# Mutating an antibody Fv against a Paenibacillus acyl carrier protein

The target was an acyl carrier protein from Paenibacillus, possibly a single domain of it.

Target sequence: MVTRKKIEEKIKILLQEILIHPSDGIEKIKIEDIILDSLDYLKLLVQIEKDFGIEIEDKYWDNVEFNVSHIVNYLYNLEFTK

Starting Fv: VH: EVQLVQSGRGLVRPGGSLRLSCAASGFTFSDYDMSWVRQGPGMGLEWVSTIDEDGENTYYVDSVKGRFTISRDNSKDTLFLHMTSLRAEDTAVYYCAKIKSELIFNFYFDSWGQGTLVTVSS VL: DIVMTQSPSTLSASVGDRVTITCRASQSINNYIAWYQQKPGKAPKLLMYKASNLHTGVPSRFSGSGSGTEFTLTISSLQTDDFATYYCQKPFGNRLTFGPGTKVEIK

Folding the sequences together gives this model.
Amino acid sequence: MVTRKKIEEKIKILLQEILIHPSDGIEKIKIEDIILDSLDYLKLLVQIEKDFGIEIEDKYWDNVEFNVSHIVNYLYNLEFTK
Amino acid sequence: EVQLVQSGRGLVRPGGSLRLSCAASGFTFSDYDMSWVRQGPGMGLEWVSTIDEDGENTYYVDSVKGRFTISRDNSKDTLFLHMTSLRAEDTAVYYCAKIKSELIFNFYFDSWGQGTLVTVSS
Amino acid sequence: DIVMTQSPSTLSASVGDRVTITCRASQSINNYIAWYQQKPGKAPKLLMYKASNLHTGVPSRFSGSGSGTEFTLTISSLQTDDFATYYCQKPFGNRLTFGPGTKVEIK
Repeated sequence: MVTRKKIEEKIKILLQEILIHPSDGIEKIKIEDIILDSLDYLKLLVQIEKDFGIEIEDKYWDNVEFNVSHIVNYLYNLEFTK
Repeated sequence: EVQLVQSGRGLVRPGGSLRLSCAASGFTFSDYDMSWVRQGPGMGLEWVSTIDEDGENTYYVDSVKGRFTISRDNSKDTLFLHMTSLRAEDTAVYYCAKIKSELIFNFYFDSWGQGTLVTVSS
Repeated sequence: DIVMTQSPSTLSASVGDRVTITCRASQSINNYIAWYQQKPGKAPKLLMYKASNLHTGVPSRFSGSGSGTEFTLTISSLQTDDFATYYCQKPFGNRLTFGPGTKVEIK
């Protein structure tokens, strides 16, 4: 009952709250084009666990790519979305 | 105060049709996913259907697929369940329910209508 | 599909008793569980969500715990208002599954 679109919308809201200078443009940027530095990526994972009520697997905490698209795909493919 | 006010009871014969309604107030209706949950006589609760906030996505329990249609009119803050090809096993109290929006992966029913009795009998 | 079961089916208790109701899932559901209370002729009411969070307005004598496949709802000192049927719920996925219910009645 959860669409990829809803996950992306929530993630963009979280990014606006995490980034020091959120712009009106973040909502227009494609998820696959968003790359975070390591600190902002970890902040995002912490906030996802809090707001989505989940525990994110350790391998995503160690992800060196820091790609927001990777996390969106992970969340969409979690057992409880299916 | 959140309120969900449902249509009155229905009595239909097998194969008949019925449309239930649920009027919402006290919250921004178009911000929330909505569901129908039913309870047969002396039975437990069974989820029937869910519709997302803009009506683009609908979900059904397998036993009602192809027979029931959930819909919403956000301009009138109203939820509907159109039931066709009704069977005796569809006899139940039907509740409309509001989904809590705090966690997008979890669908908790935080407000419920008063229930509508639907009886399908020869 | 994930099956929810509850035990006991029926529980007889007196006012003041500590009551524990168990819900089990056929597969891990982490802490994603809700609890509802229903009195005869009334709609259900949400009691708890995410295993241990009280819904607004629920008395503090209600508590929940558990993770994985086993969850409990506890009433620390049963009151007359607490005689009802209690349902657990798997609140996620493409099916929102309820347990079969536990009826708490006067001993």

The site brought together the target's N-terminal M1 and V2, the helical lysines K5, K6 and K10, a hydrophobic patch around F52, I54, L75 and L78, and the tail from E79 to K82. Numbering is sequential along each chain, with no antibody scheme applied. Nothing was measured in a lab: every structure and every effect came from a computational prediction.

## Heavy-chain L103A

Heavy-chain L103A was predicted to be neutral. This CDR-H3 leucine had only grazed target K50 through G53, and alanine still rested against F52, so the larger side chain apparently added little. The starting Fv remained the current lead.

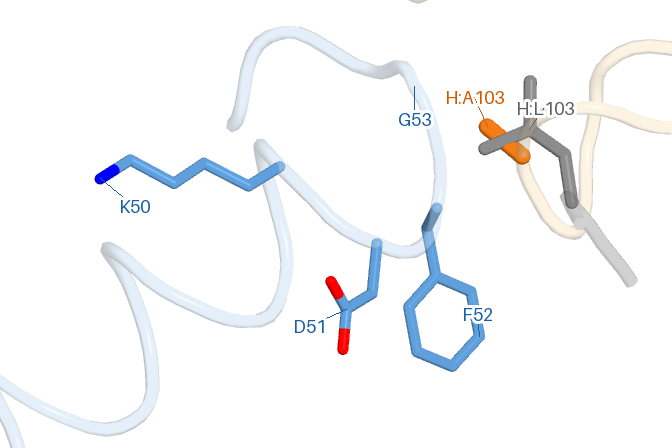
Heavy-chain L103A beside target K50 to G53, with the old side chain gray, the new one orange and target residues blue. Dashes in these pictures mark polar contacts in a single prediction; some don't hold up in repeat predictions, and the text doesn't count them.

## Heavy-chain F107I

Heavy-chain F107I was predicted to impair binding and was dropped. The CDR-H3 phenylalanine had lain against target M1 and V2. Isoleucine branches close to the backbone and may have fitted poorly, but there was no reliable structure to check.

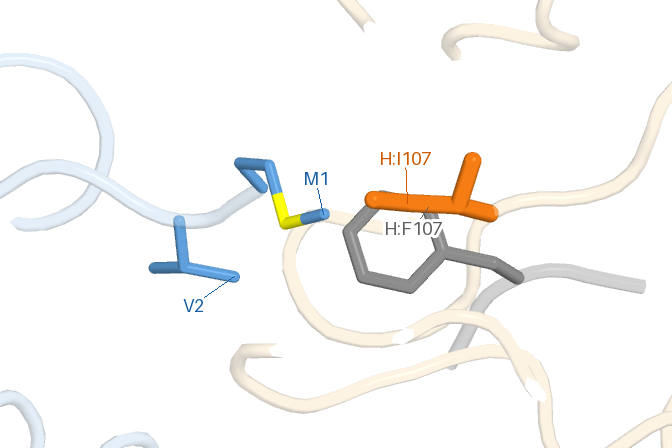
Heavy-chain F107I with target M1 and V2.

## Heavy-chain L103Q and F107L

Combining heavy-chain L103Q and F107L gave a poorer predicted binder, leaving the lead unchanged. The original residues had skimmed target K50 through G53 and covered M1 and V2, respectively. The variant could not be placed with confidence, and neither mutation could be blamed individually.

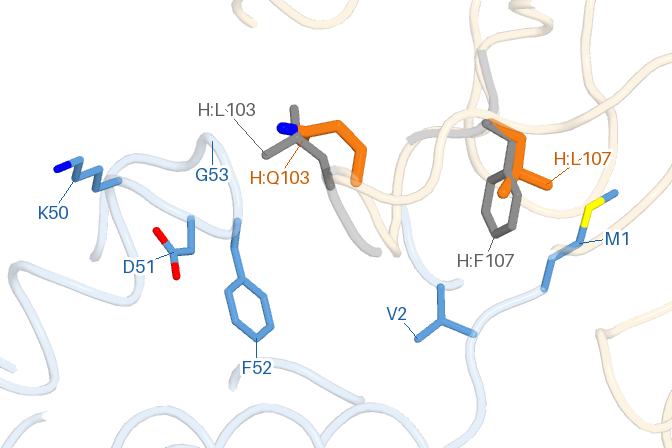
Heavy-chain L103Q and F107L laid onto the earlier pose, near target M1, V2 and K50 to G53.

## Heavy-chain F107W

With heavy-chain F107W, the Fv was less likely to bind, by the model, so phenylalanine stayed. Tryptophan's larger ring may have crowded target M1 and V2, although the predicted complex was too uncertain to show it.

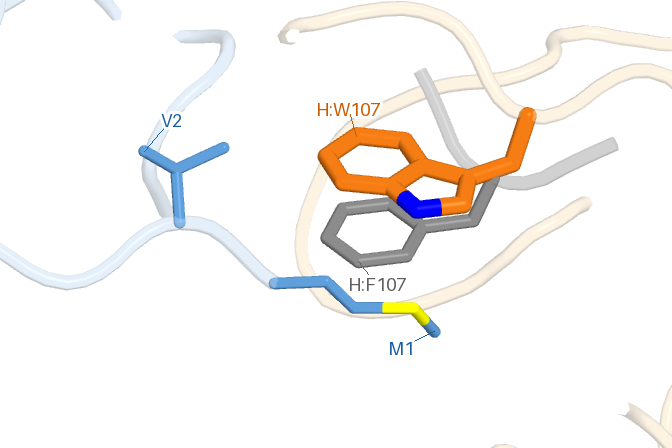
Heavy-chain F107W next to target M1 and V2.

## Heavy-chain F105Y and light-chain N94L

Heavy-chain F105Y with light-chain N94L left predicted binding about the same and was not kept. In CDR-H3, tyrosine preserved most of phenylalanine's contact with the hydrophobic patch and added a hydrogen bond to the target L75 backbone. In CDR-L3, leucine gave up asparagine's hydrogen bond to the target M1 backbone and leaned on K82. A gain and a loss may have cancelled.

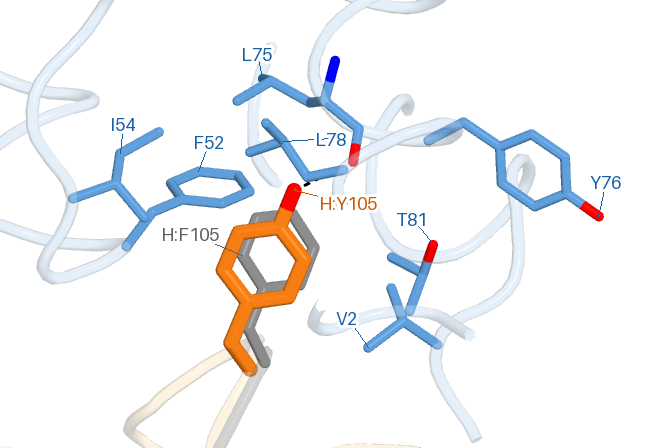
Heavy-chain F105Y among target V2, F52, I54, L75 and L78.

## Heavy-chain F107L and light-chain G93N

Pairing heavy-chain F107L with light-chain G93N produced a better predicted binder, which became the current lead. Leucine kept the contact with target M1 but lost V2. The CDR-L3 glycine had made a backbone-to-backbone hydrogen bond with target F80, whereas asparagine bonded to E79, including through both backbones.

Elsewhere, heavy-chain D54 gained a salt bridge to target K5, and heavy-chain D33 a hydrogen bond to the target M1 backbone. These polar contacts plausibly helped, but neither mutation was tested alone.

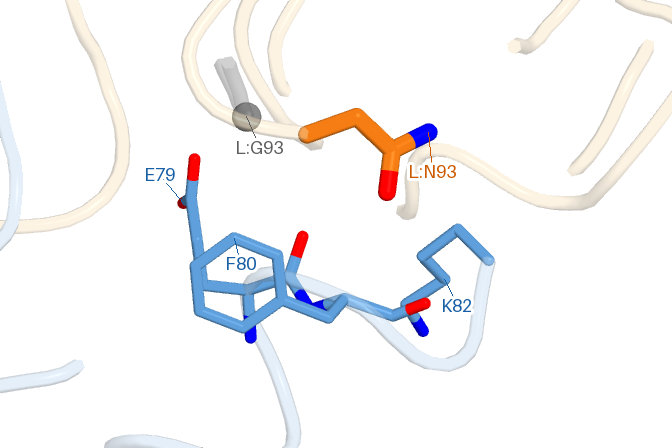
Light-chain G93N near target E79, F80 and K82, with the old binder laid onto the new pose.

## Heavy-chain F105L

Heavy-chain F105L was predicted to be strongly deleterious and was discarded. Leucine still reached target V2, F52 and L78 but lost L75 and E79, and the salt bridge to target K5 disappeared. Hydrophobicity alone seemed insufficient, probably because an aromatic ring filled this patch better.

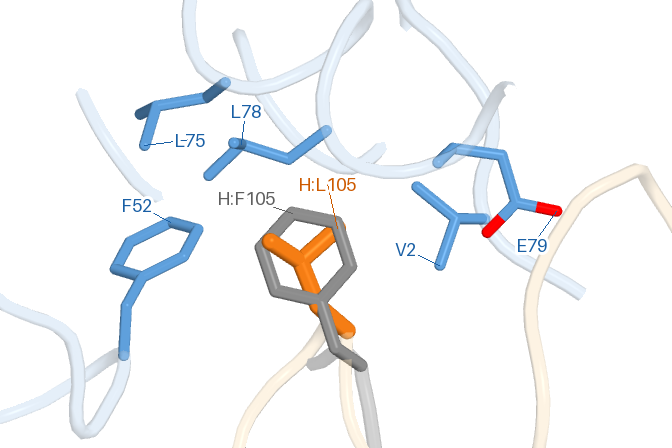
Heavy-chain F105L with target V2, F52, L75, L78 and E79.

## Light-chain F92W and L96P

The variant carrying light-chain F92W and L96P was a far poorer predicted binder than the current lead. These CDR-L3 residues had rested on target E79 and M1, respectively, and no dependable pose emerged after the change. Tryptophan's bulk or proline's backbone constraint could each have disturbed the loop.

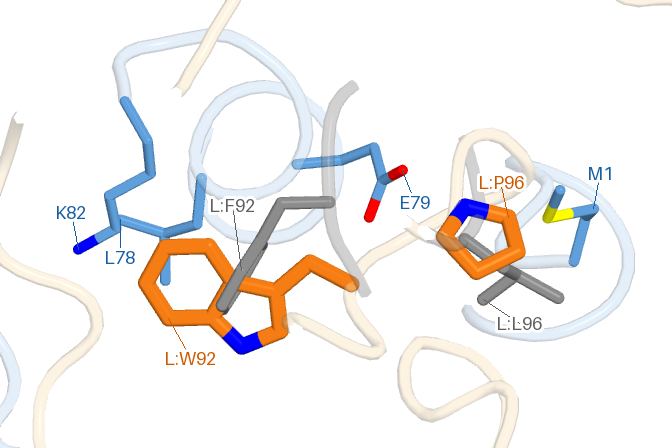
Light-chain F92W and L96P laid onto the earlier pose, with target M1, L78, E79 and K82.

## Heavy-chain F105G and light-chain Y32S

Together, heavy-chain F105G and light-chain Y32S were predicted to impair binding severely, and both were dropped. Glycine only brushed target F52, where the ring had spanned the patch. In CDR-L1, serine lost tyrosine's hydrogen bond to the target F52 backbone and found no lasting replacement. Emptying the patch was a likely cause, though the two effects were not separated.

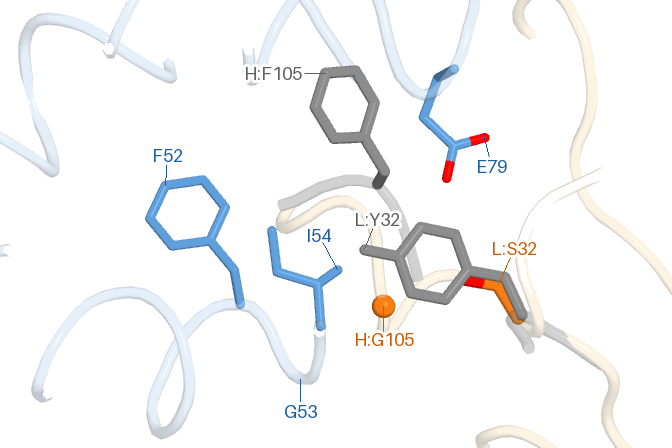
Heavy-chain F105G and light-chain Y32S near target F52, G53, I54 and E79, with the old binder laid onto the new pose.

## Heavy-chain I104W

Heavy-chain I104W made the Fv much less likely to bind, by the model, and was rejected. The CDR-H3 isoleucine had nestled against target K6, I7 and F52. Tryptophan may have been too large for that space, but its placement was too uncertain to tell.

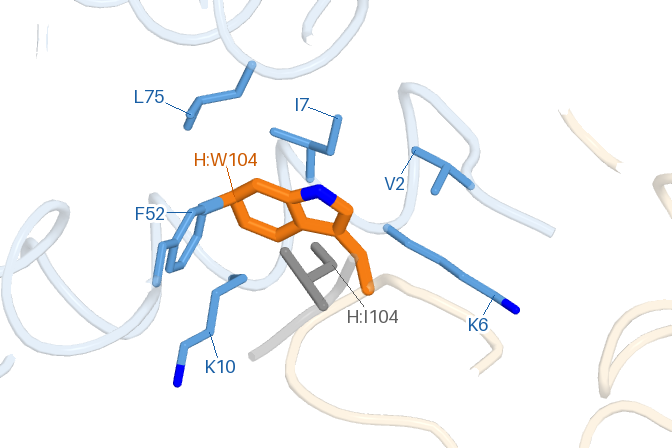
Heavy-chain I104W among target K6, I7, K10 and F52.

## Heavy-chain F105Y

On its own, heavy-chain F105Y was predicted to improve binding, and it joined the current lead. The ring retained target V2, F52 and L78, exchanged E79 for I54, and now hydrogen-bonded to the L75 backbone. Tyrosine seemed to suit the site by keeping the aromatic surface while offering a hydroxyl to a polar backbone group.

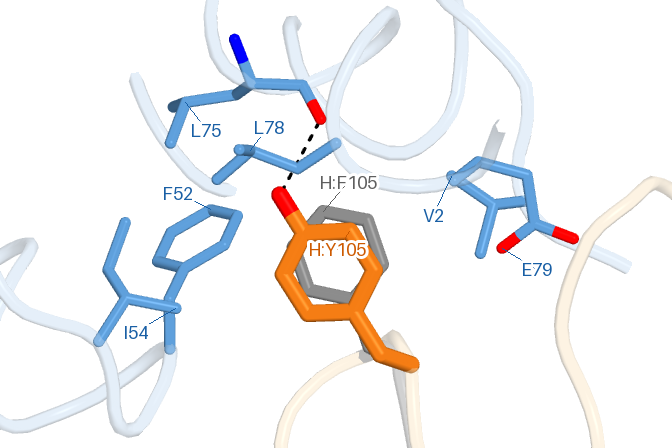
Heavy-chain F105Y with target V2, F52, I54, L75, L78 and E79.

## Heavy-chain L103Q and light-chain Y32F

Heavy-chain L103Q plus light-chain Y32F was predicted to be beneficial, and both were carried forward. Glutamine kept leucine's contacts with target D51 and F52 and added a hydrogen bond to the K50 backbone. Phenylalanine, lacking the hydroxyl, lost tyrosine's bonds to the backbone of target F52 and G53 and only skirted them.

Heavy-chain I104 also picked up target V2 and K10. The gains presumably outweighed the losses, but the credit belongs to the pair. The lead now held both heavy-chain L103Q and F107L, which had fared worse together in the starting Fv, suggesting that their surroundings mattered.

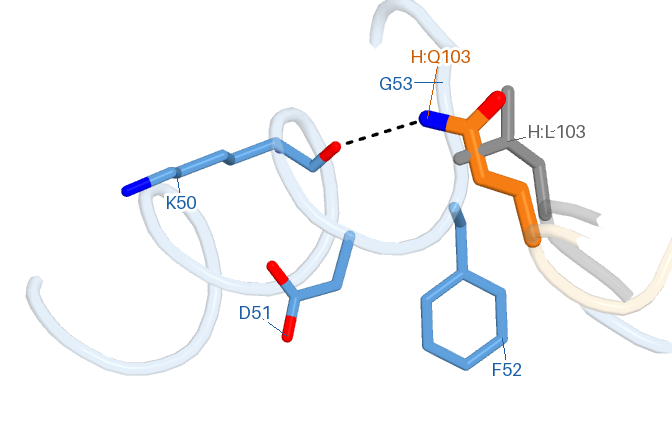
Heavy-chain L103Q alongside target K50, D51, F52 and G53.

## Heavy-chain E53Y and D54T

A far poorer predicted binder resulted from heavy-chain E53Y and D54T, so the current lead stood. These CDR-H2 carboxylates had formed salt bridges with target K6 and K5, respectively. Tyrosine merely lay against K6, and threonine had no consistent partner. Lost charge pairing was the simplest explanation.

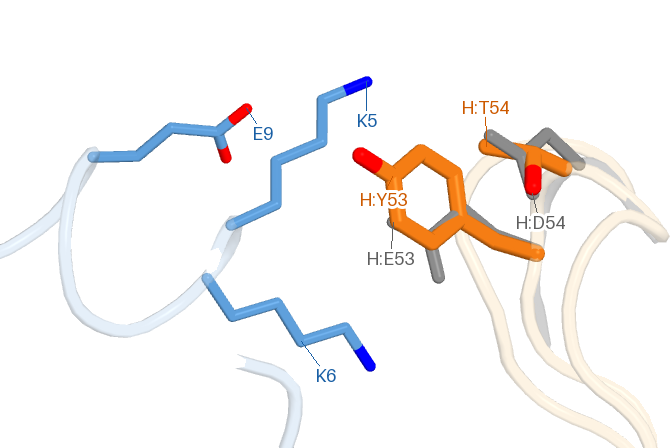
Heavy-chain E53Y and D54T facing target K5, K6 and E9.

## Heavy-chain D33I and light-chain Q27S

Heavy-chain D33I with light-chain Q27S was predicted to be neutral and was not adopted. In CDR-H1, isoleucine lost the salt bridge to target K6 and the hydrogen bond to the M1 backbone. In CDR-L1, serine traded contact with target T81 for a glancing one with K82. Heavy-chain D52 and Y59 took over bonding to the target M1 backbone, perhaps compensating. Since the K5 salt bridge vanished too, the contacts did not fully explain this tolerance.

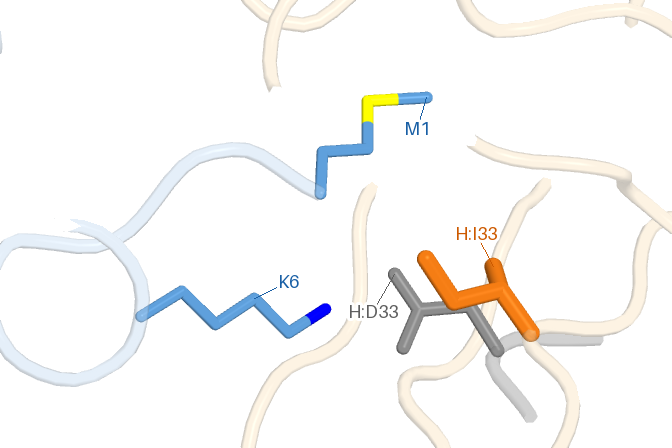
Heavy-chain D33I beside target M1 and K6.

## Light-chain N94L

Taken alone, light-chain N94L was predicted to impair binding sharply and was discarded. Asparagine had made a backbone hydrogen bond with target E79 and touched F80, while leucine sat against M1. Light-chain F92 and N93 also lost contacts with target E79, suggesting that the loop's hold on the tail had shifted. This fitted the idea that N94L had earlier masked a benefit from heavy-chain F105Y, although the backgrounds differed.

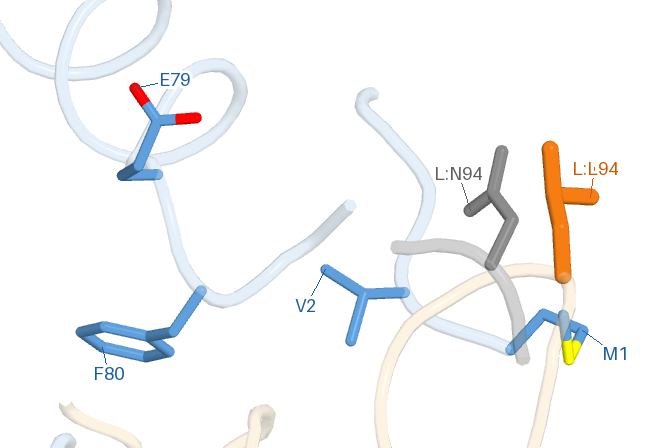
Light-chain N94L with target M1, V2, E79 and F80.

## Light-chain P91N

By the model, light-chain P91N left the Fv far less likely to bind, and proline was retained. Neither residue made persistent contact with the target, yet light-chain N93 and N94 each lost hydrogen bonding to target E79. Proline's rigidity probably held CDR-L3 in shape for its neighbours.

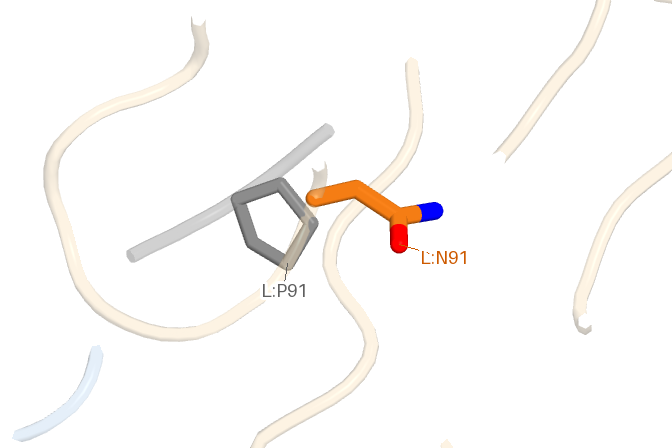
Light-chain P91N, with no target residue close enough to be drawn.

## The best design and what the target wants

The best design carried heavy-chain L103Q, F105Y and F107L with light-chain Y32F and G93N. It was a far better predicted binder than the starting Fv, with a confidently modelled interface.

Best Fv: VH: EVQLVQSGRGLVRPGGSLRLSCAASGFTFSDYDMSWVRQGPGMGLEWVSTIDEDGENTYYVDSVKGRFTISRDNSKDTLFLHMTSLRAEDTAVYYCAKIKSEQIYNLYFDSWGQGTLVTVSS VL: DIVMTQSPSTLSASVGDRVTITCRASQSINNFIAWYQQKPGKAPKLLMYKASNLHTGVPSRFSGSGSGTEFTLTISSLQTDDFATYYCQKPFNNRLTFGPGTKVEIK

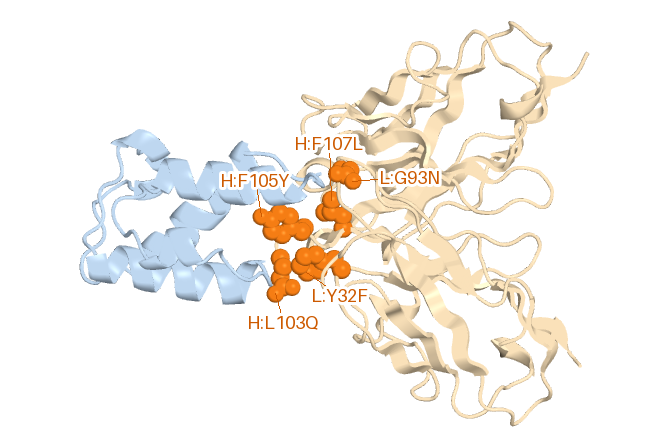
The whole final complex, with the target pale blue, the binder pale orange and side chains that differ from the start as orange spheres.

The predictions favored an aromatic residue at heavy-chain 105 on the hydrophobic patch, preferably tyrosine, which also bonded to the target L75 backbone. Beside it, they favored isoleucine over tryptophan at heavy-chain 104. Heavy-chain Q103 near target K50 and heavy-chain L107 on target M1 were favored only in combination with other mutations, while heavy-chain 103 also tolerated alanine.

Around that core, the predictions favored acidic residues at heavy-chain 53 and 54 opposite the target's lysines, and asparagines at light-chain 93 and 94 along target E79, apparently supported by light-chain P91. They argued against shrinking heavy-chain 105, placing isoleucine or tryptophan at heavy-chain 107, removing both of those acidic residues, putting leucine at light-chain 94, or combining light-chain F92W with L96P.